The target is endo-arabinase from Flavobacterium.

Target sequence: MNWKISICLLISLFAMESKAQNSEQENIKKLLEKESATYRSGDSKAHASCWHIQPYSRILVSTTDGNTYDIPPAEMVKISEDNTPRGGSSINTNYKISINGKTAWVSHNEESTAKDGTISYSYEIRLLEKIKKEWKLVGQSIHMYKKK

Starting minibinder sequence: NFVEDEIKELEEEAKKVGAPGADLLEEIVELLKEFKKNGDPKTAEKIQKLISEYEKAVKEAEKSGDTAEAERLQDNFDELKSVFGLLFYHYMRQ

Computed backbone of the complex, before any changes:
């Protein structure tokens, strides 16, 4: 005679899981925004804190001319120490996010505006892991394109 | 500084008399110095084209059977891509 209680429990568990998923998606988006903002402002320590560089970490860039670059992650997180800040701004759209426990991957579009106003476009894949309750980047693949 | 050290190493390679690809390497090195300073997309575009030409030189050395030359050119090519890729990521990708 407790089938109504069992249904309510199932509905409640589904609602709780949906809220947790939405909250984690927002946390991941906030991390990506922090990573971009701190990188562009030249806050090297805050930018590096967005990453969890591991032996399997990889950063790949495909450019519009068909070349691919394999970016050394350990050097990438240090580059703002010795070079002019990136500057500019970006807009990220079309998020698709998959979360499995403490791992996640994200795809999104990015429209990047350089300091001089030049605009570039990319499709991006970001790979993330949750470390001590915080999402961190472990990998990135950037696929640049020309908007027609 | 990783970028500065790598550029100096490539510059030394470009100055070796009689080395195949030395003229091309020298041209790329000067553009890398310019790109490091200004992050100019036009400079990046020139470097991309010249890196592709350097890759052709590597392949020609491999076809010729000169293994020492091919290895040296390959090492320079890998270093060029590493330095340029990092600067490109910094100024251009996002």
């Amino acid at each position: 005679m407790n089938w109504k209680i069992s249904i309510c429990l199932l509905i409640s568990l589904f609602a709780m899981e949906s809220k947790a998923q939405n909250s984690e998606q927002e946390n991941i988006k906030k991390l990506l925004e922090k990573e971009s903002a701190t990188y562009r402002s030249g806050d090297s320590k805050a930018h590096a804190s967005c990453w969890h560089i591991q032996p399997y970490s990889r950063i790949l860039v495909s450019t519009t001319d068909g070349n691919t670059y394999d970016i050394p992650p350990a050097e990438m997180v240090k580059i703002s120490e010795d070079n002019t800040p990136r500057g500019g701004s970006s807009i990220n759209t079309n998020y698709k996010i998959s979360i499995n426990g403490k791992t996640a991957w994200v795809s999104h579009n990015e429209e990047s505006t350089a300091k001089d106003g030049t605009i570039s476009y990319s499709y991006e894949i970001r790979l993330l892991e949750k470390i001590k309750k915080e999402w961190k980047l472990v990998g990135q693949s950037i696929h640049m394109y020309k908007k027609k | 500084n990783f970028v500065e050290d790598e550029i100096k190493e490539l510059e030394e390679e470009a100055k070796k008399v009689g080395a195949p690809g030395a003229d091309l390497l020298e041209e790329i090195v000067e553009l890398l110095k310019e790109f490091k300073k200004n992050g100019d997309p036009k400079t990046a575009e020139k470097i991309q084209k010249l890196i592709s030409e350097y890759e052709k030189a590597v392949k020609e050395a491999e076809k010729s059977g000169d293994t020492a030359e091919a290895e040296r050119l390959q090492d320079n090519f890998d270093e060029l891509k590493s330095v340029f890729g990092l600067l490109f990521y910094h100024y251009m990708r996002q």

All structures and binding effects here are computed, and however reasonable they seem, none has been measured.

In the starting design, the first reference, binder Tyr89 nestles among target Tyr39, Ile59, Ile71, Met76 and Ile142 and hydrogen-bonds to Gln140. What happens on changing tyrosine 89 to tryptophan?

Result: Predicted affinity falls. Tryptophan keeps only target Tyr39, Ile71 and Met76 and loses the hydrogen bond, suggesting that the larger ring fits this pocket poorly.

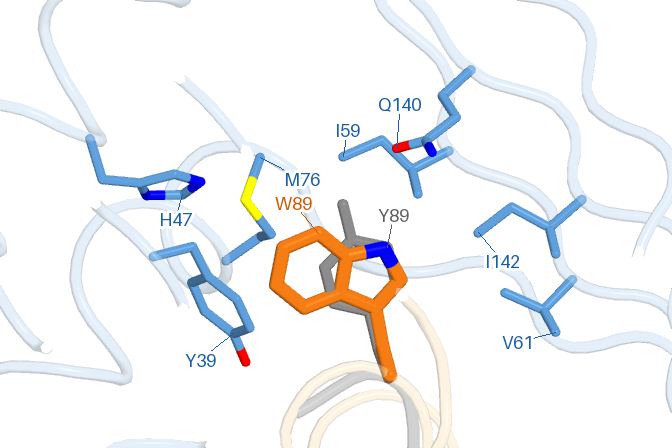
Tyrosine 89 to tryptophan near target Tyr39, Met76 and Gln140, with the old side chain gray, the new one orange and target residues blue. Dashes in these pictures mark polar contacts in a single prediction; only those that persist from model to model count as bonds in the text.

Binder Arg93 forms salt bridges with target Glu35, Glu110 and Glu124, touches Ile142 and lies near the like-charged Arg126. How does arginine 93 to tyrosine fare?

Result: The modelled interface is about as good as before. Tyrosine rests against target Met144, and this contact, with less repulsion, may offset the lost salt bridges.

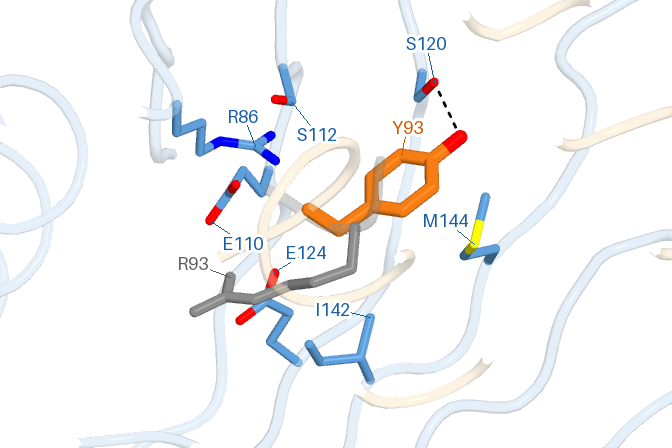
Arginine 93 to tyrosine, with target Glu110, Glu124 and Met144.

Binder Gln48 grazes the target around Asp65, Lys81 bonds to the target's Thr68 backbone and touches Tyr69, and binder Tyr89 fills its pocket. What follows from glutamine 48 to isoleucine, lysine 81 to leucine and tyrosine 89 to tryptophan?

Result: By the model, this mutant is far less likely to bind, and it cannot be placed reliably on the target. Tryptophan is harmful alone; the other substitutions probably add to the damage.

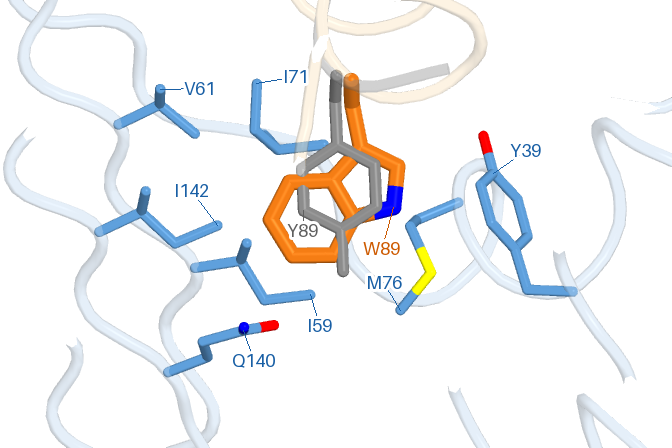
Tyrosine 89 to tryptophan, with target Ile59, Ile71 and Gln140.

Beside Tyr89, binder Phe88 lies against target Thr63 and Met144, while binder Tyr91 skims target Thr84 and Arg86. What about phenylalanine 88 to tyrosine, tyrosine 89 to valine and tyrosine 91 to glutamine?

Result: The modelled interface deteriorates. Tyr88 keeps both partners, but Val89 misses target Tyr39, Ile59 and Gln140. The short valine is the likeliest cause, though it is not tested alone.

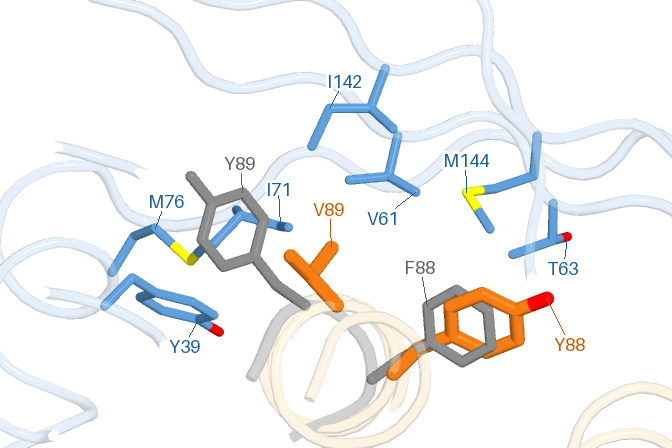
Tyrosine 89 to valine and phenylalanine 88 to tyrosine, with target Thr63, Ile71 and Met144.

Binder Asn1 hydrogen-bonds to target Asp82. What if asparagine 1 to serine accompanies tyrosine 89 to methionine in the pocket and tyrosine 91 to arginine at the edge?

Result: Predicted affinity drops. Ser1 loses its bond and Arg91 finds no lasting partner. Met89 reaches target Val61, Ile71, Met76 and Ile142 but not Gln140, so hydrophobic contact alone may be insufficient.

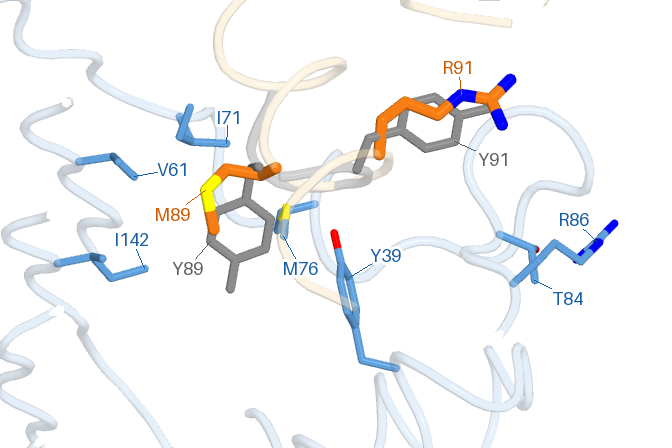
Tyrosine 89 to methionine and tyrosine 91 to arginine, with target Met76, Arg86 and Ile142.

Binder Phe88 covers target Thr63 and Met144. What does phenylalanine 88 to aspartate do?

Result: The modelled interface deteriorates sharply. Aspartate bonds to target Tyr69 instead, and binder Lys81 loses its hold on target Thr68 and Tyr69. A small charged group is presumably poor cover for this largely nonpolar patch.

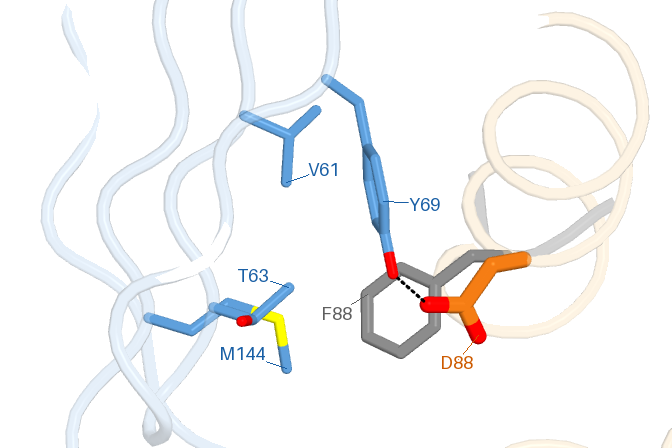
Phenylalanine 88 to aspartate, with target Thr63, Tyr69 and Met144.

At the binder's tip, Asn1 bonds to target Asp82. Does asparagine 1 to histidine matter?

Result: Predicted affinity holds steady. Histidine still touches Asp82 and bonds to it through the backbone, so the side chain seems to matter little.

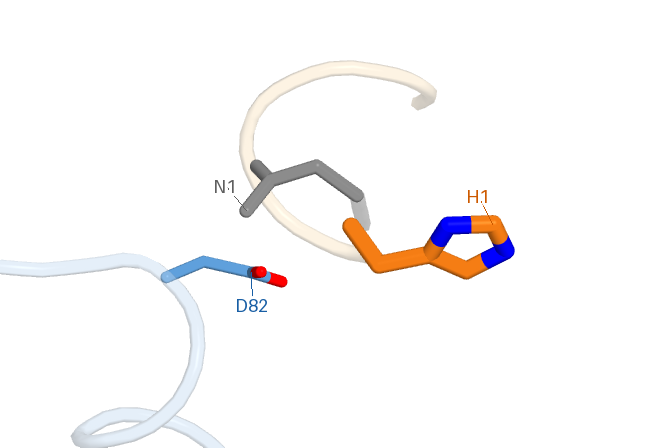
Asparagine 1 to histidine, with target Asp82.

Binder Tyr89 spans the pocket to target Gln140. What comes of tyrosine 89 to serine?

Result: The mutant is less likely to bind, by the model. Serine touches target Ile71 and makes a backbone bond to Tyr39, probably leaving much of the pocket empty. Binder His90 also loses its bond to target Tyr39.

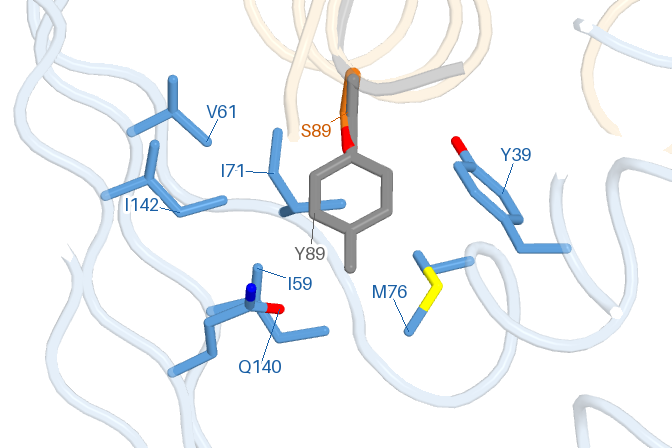
Tyrosine 89 to serine, with target Tyr39, Ile71 and Gln140.

Binder Met92 only brushes target Arg86, Ser120 and Met144. How does methionine 92 to glutamine fare?

Result: Predicted affinity rises, and this mutant becomes the reference. Glutamine hydrogen-bonds to target Ser120 and settles against Met144. Its amide apparently suits this partly polar spot, offering a bond at a similar side-chain length.

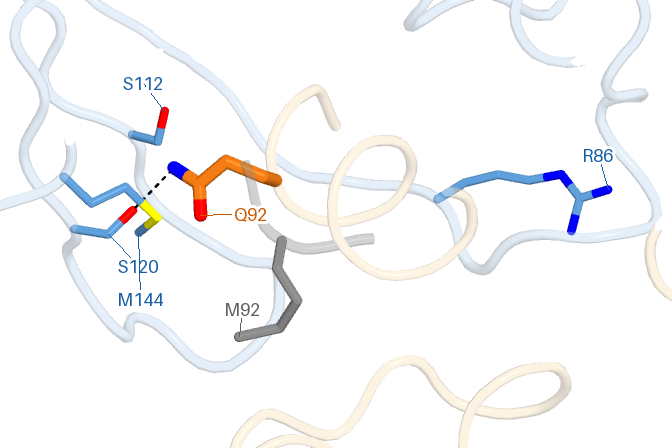
Methionine 92 to glutamine, with target Ser120 and Met144.

Binder Pro20 and Ala44 have no stable target contacts, while Phe88 now meets target Val61, Thr63 and Met144. What follows from proline 20 to lysine, alanine 44 to leucine and phenylalanine 88 to tyrosine?

Result: The model finds binding about equally likely. Positions 20 and 44 remain outside the interface, and Tyr88 keeps the same partners, suggesting that either aromatic ring serves.

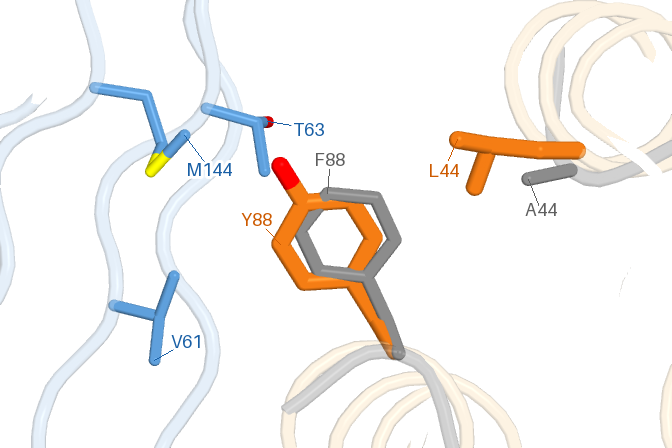
Phenylalanine 88 to tyrosine and alanine 44 to leucine, with target Val61, Thr63 and Met144.

Binder Gln48 touches target Asp65, Tyr89 bonds to target Gln140, and the Gln94 backbone bonds to target Arg40. What about glutamine 48 to glutamate, tyrosine 89 to methionine and glutamine 94 to serine?

Result: Predicted affinity falls steeply. Glu48 bonds to target Asn67 and Tyr69 but sits near the negative Asp65, and Ser94 makes only glancing contacts. The bonds to target Gln140 and Ser120 disappear. Losing Tyr89 is the main suspect, although its share is not isolated.

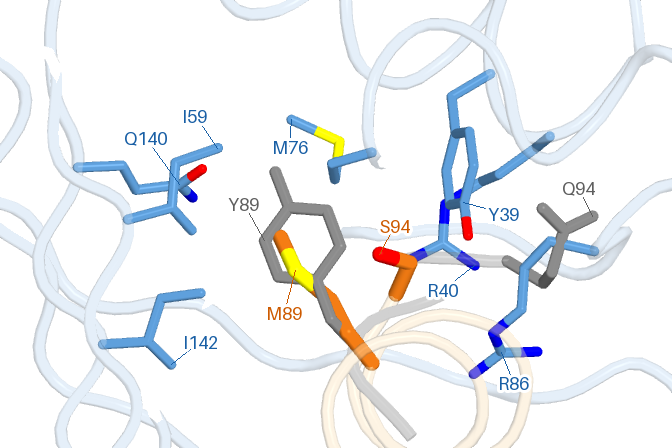
Tyrosine 89 to methionine and glutamine 94 to serine, with target Arg40, Met76 and Gln140.

With binder Gln48 resting on target Asp65, what does glutamine 48 to glutamate do alone?

Result: Predicted affinity is essentially unchanged. Glutamate hydrogen-bonds to target Thr63, Asn67 and Tyr69, but repulsion from Asp65 may cancel the gain.

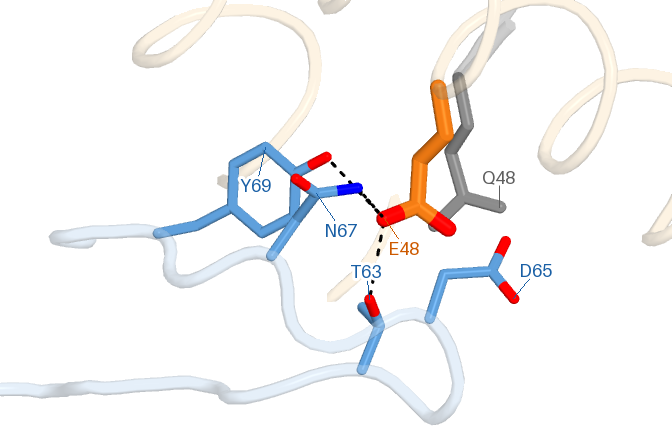
Glutamine 48 to glutamate, with target Thr63, Asp65, Asn67 and Tyr69.

Binder Ser52 scarcely reaches target Asn67. What is the effect of serine 52 to arginine?

Result: The modelled interface neither improves nor deteriorates appreciably. Arginine forms a salt bridge with target Asp65, perhaps too exposed to water to add much.

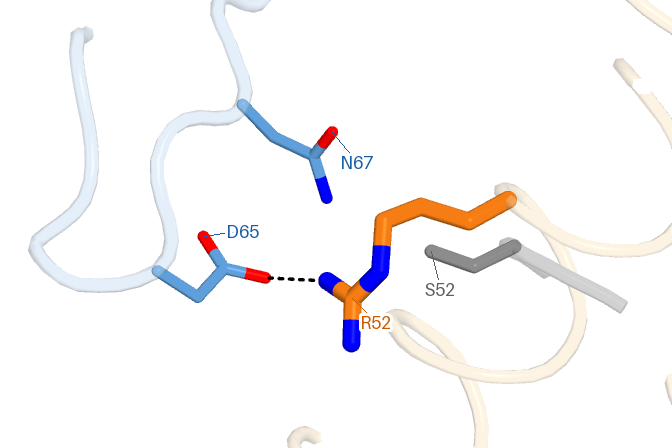
Serine 52 to arginine, with target Asp65 and Asn67.

Binder Leu86 presses against Glu75, Met76 and Ile79 on a target helix. How does leucine 86 to valine fare?

Result: Binding becomes much less likely, by the model. Valine merely grazes target Ile71 and Glu75. Though still hydrophobic, it appears too short to reach Met76 and Ile79, and its branching is less suited to a helix.

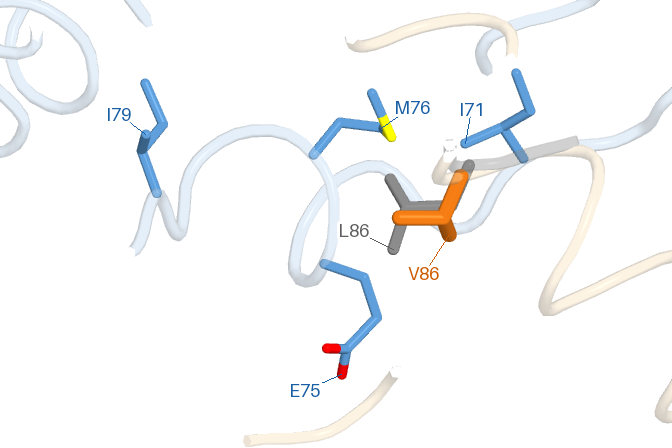
Leucine 86 to valine, with target Glu75, Met76 and Ile79.

In the reference, binder Asn1 has no lasting partner, Gln48 touches target Asp65 and Tyr89 occupies the pocket. What comes of asparagine 1 to serine, glutamine 48 to glutamate and tyrosine 89 to methionine?

Result: The modelled interface deteriorates badly. Met89 again keeps hydrophobic contacts without bonding to target Gln140, and Glu48 again approaches target Asp65. Both mutants pairing these substitutions suffer greatly, so glutamate may be harder to tolerate without Tyr89.

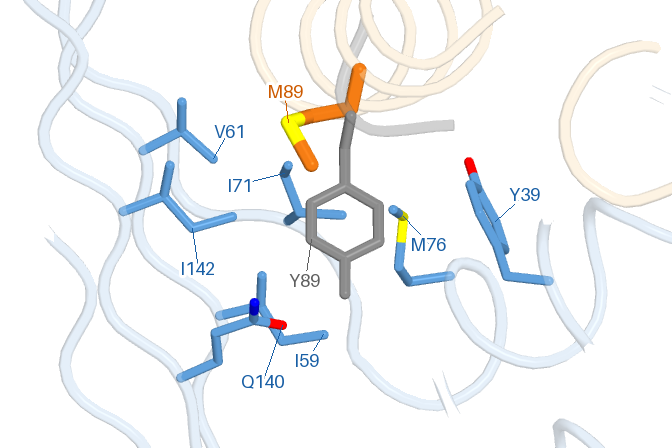
Tyrosine 89 to methionine, with target Val61, Met76 and Gln140.

Binder Phe2 lies on target Pro72 and Glu75, Ser52 brushes target Asn67, and the Gln94 backbone bonds to target Arg40. What about phenylalanine 2 to tryptophan, serine 52 to threonine and glutamine 94 to serine?

Result: The modelled interface improves, and all three substitutions enter the reference. Trp2 and Thr52 keep the old contacts, while Ser94 tucks against target Tyr39 and Pro85 and bonds to the backbones of Arg86 and Gly87. That fit may explain the gain, but no substitution is isolated, and Ser94 made no such bonds in the earlier Met89 mutant.

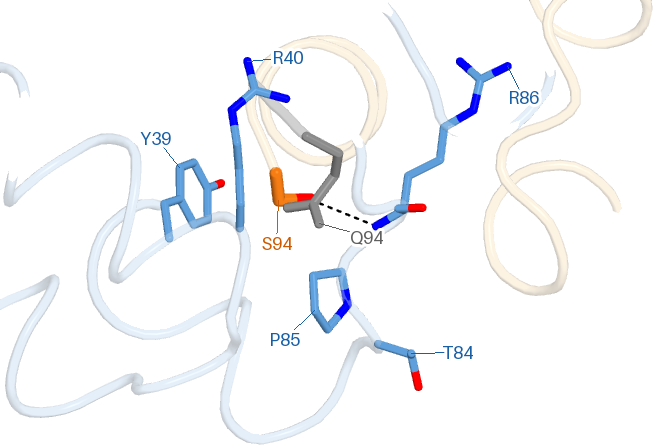
Glutamine 94 to serine, with target Tyr39, Pro85 and Arg86.

Binder Pro41 skims target Arg86, Asp116 and Thr118, binder Gln48 touches target Asp65, and binder Ala70 has no stable partner. What follows from proline 41 to lysine, glutamine 48 to aspartate and alanine 70 to leucine?

Result: Predicted affinity stays about level, so the reference stands. Lys41 meets target Thr118, and Asp48 bonds to target Thr63, Asn67 and Tyr69. Repulsion from target Asp65 and the loss of Ser94's bond to target Gly87 may balance these gains.

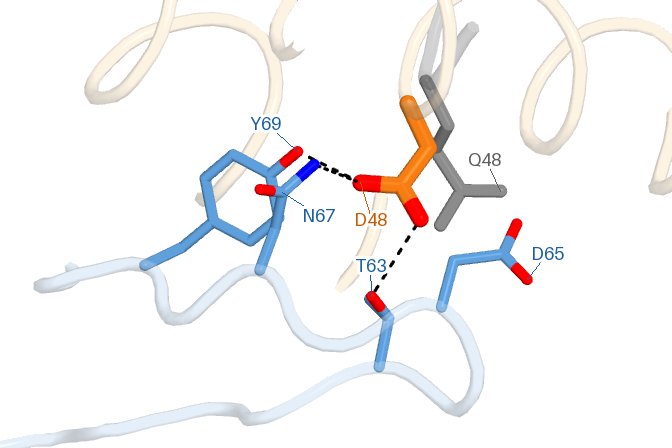
Glutamine 48 to aspartate, with target Thr63, Asp65, Asn67 and Tyr69.

The best design by predicted affinity carries phenylalanine 2 to tryptophan, serine 52 to threonine, methionine 92 to glutamine and glutamine 94 to serine.

Final sequence: NWVEDEIKELEEEAKKVGAPGADLLEEIVELLKEFKKNGDPKTAEKIQKLITEYEKAVKEAEKSGDTAEAERLQDNFDELKSVFGLLFYHYQRS

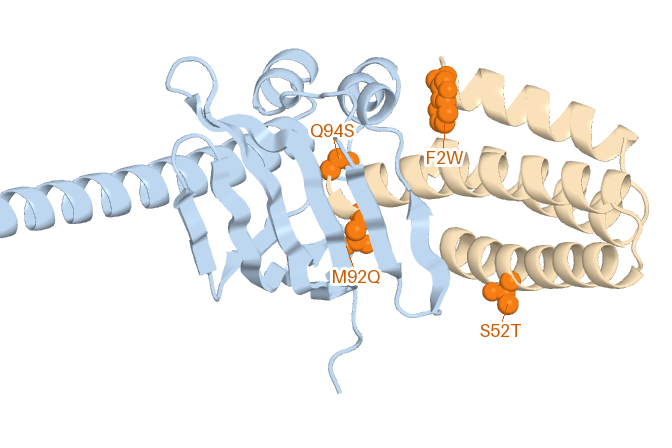
The final complex, with the target pale blue, the binder pale orange and side chains that differ from the start as orange spheres.

The predictions favor an interface carried by the binder's fourth helix. Position 89 wants tyrosine, with its ring in the hydrophobic pocket and a hydrogen bond to target Gln140. Position 86 wants leucine's reach toward target Met76 and Ile79, and position 88 an aromatic ring over target Thr63 and Met144. Beside this core, the model prefers neutral hydrogen-bonding side chains: glutamine at 92 and, less certainly, serine at 94, which arrives together with Trp2 and Thr52.

The same predictions argue against replacing Tyr89, shortening Leu86 or putting aspartate at 88. Extra hydrogen bonds or a salt bridge from charged residues at binder positions 48 and 52 bring no clear computed gain.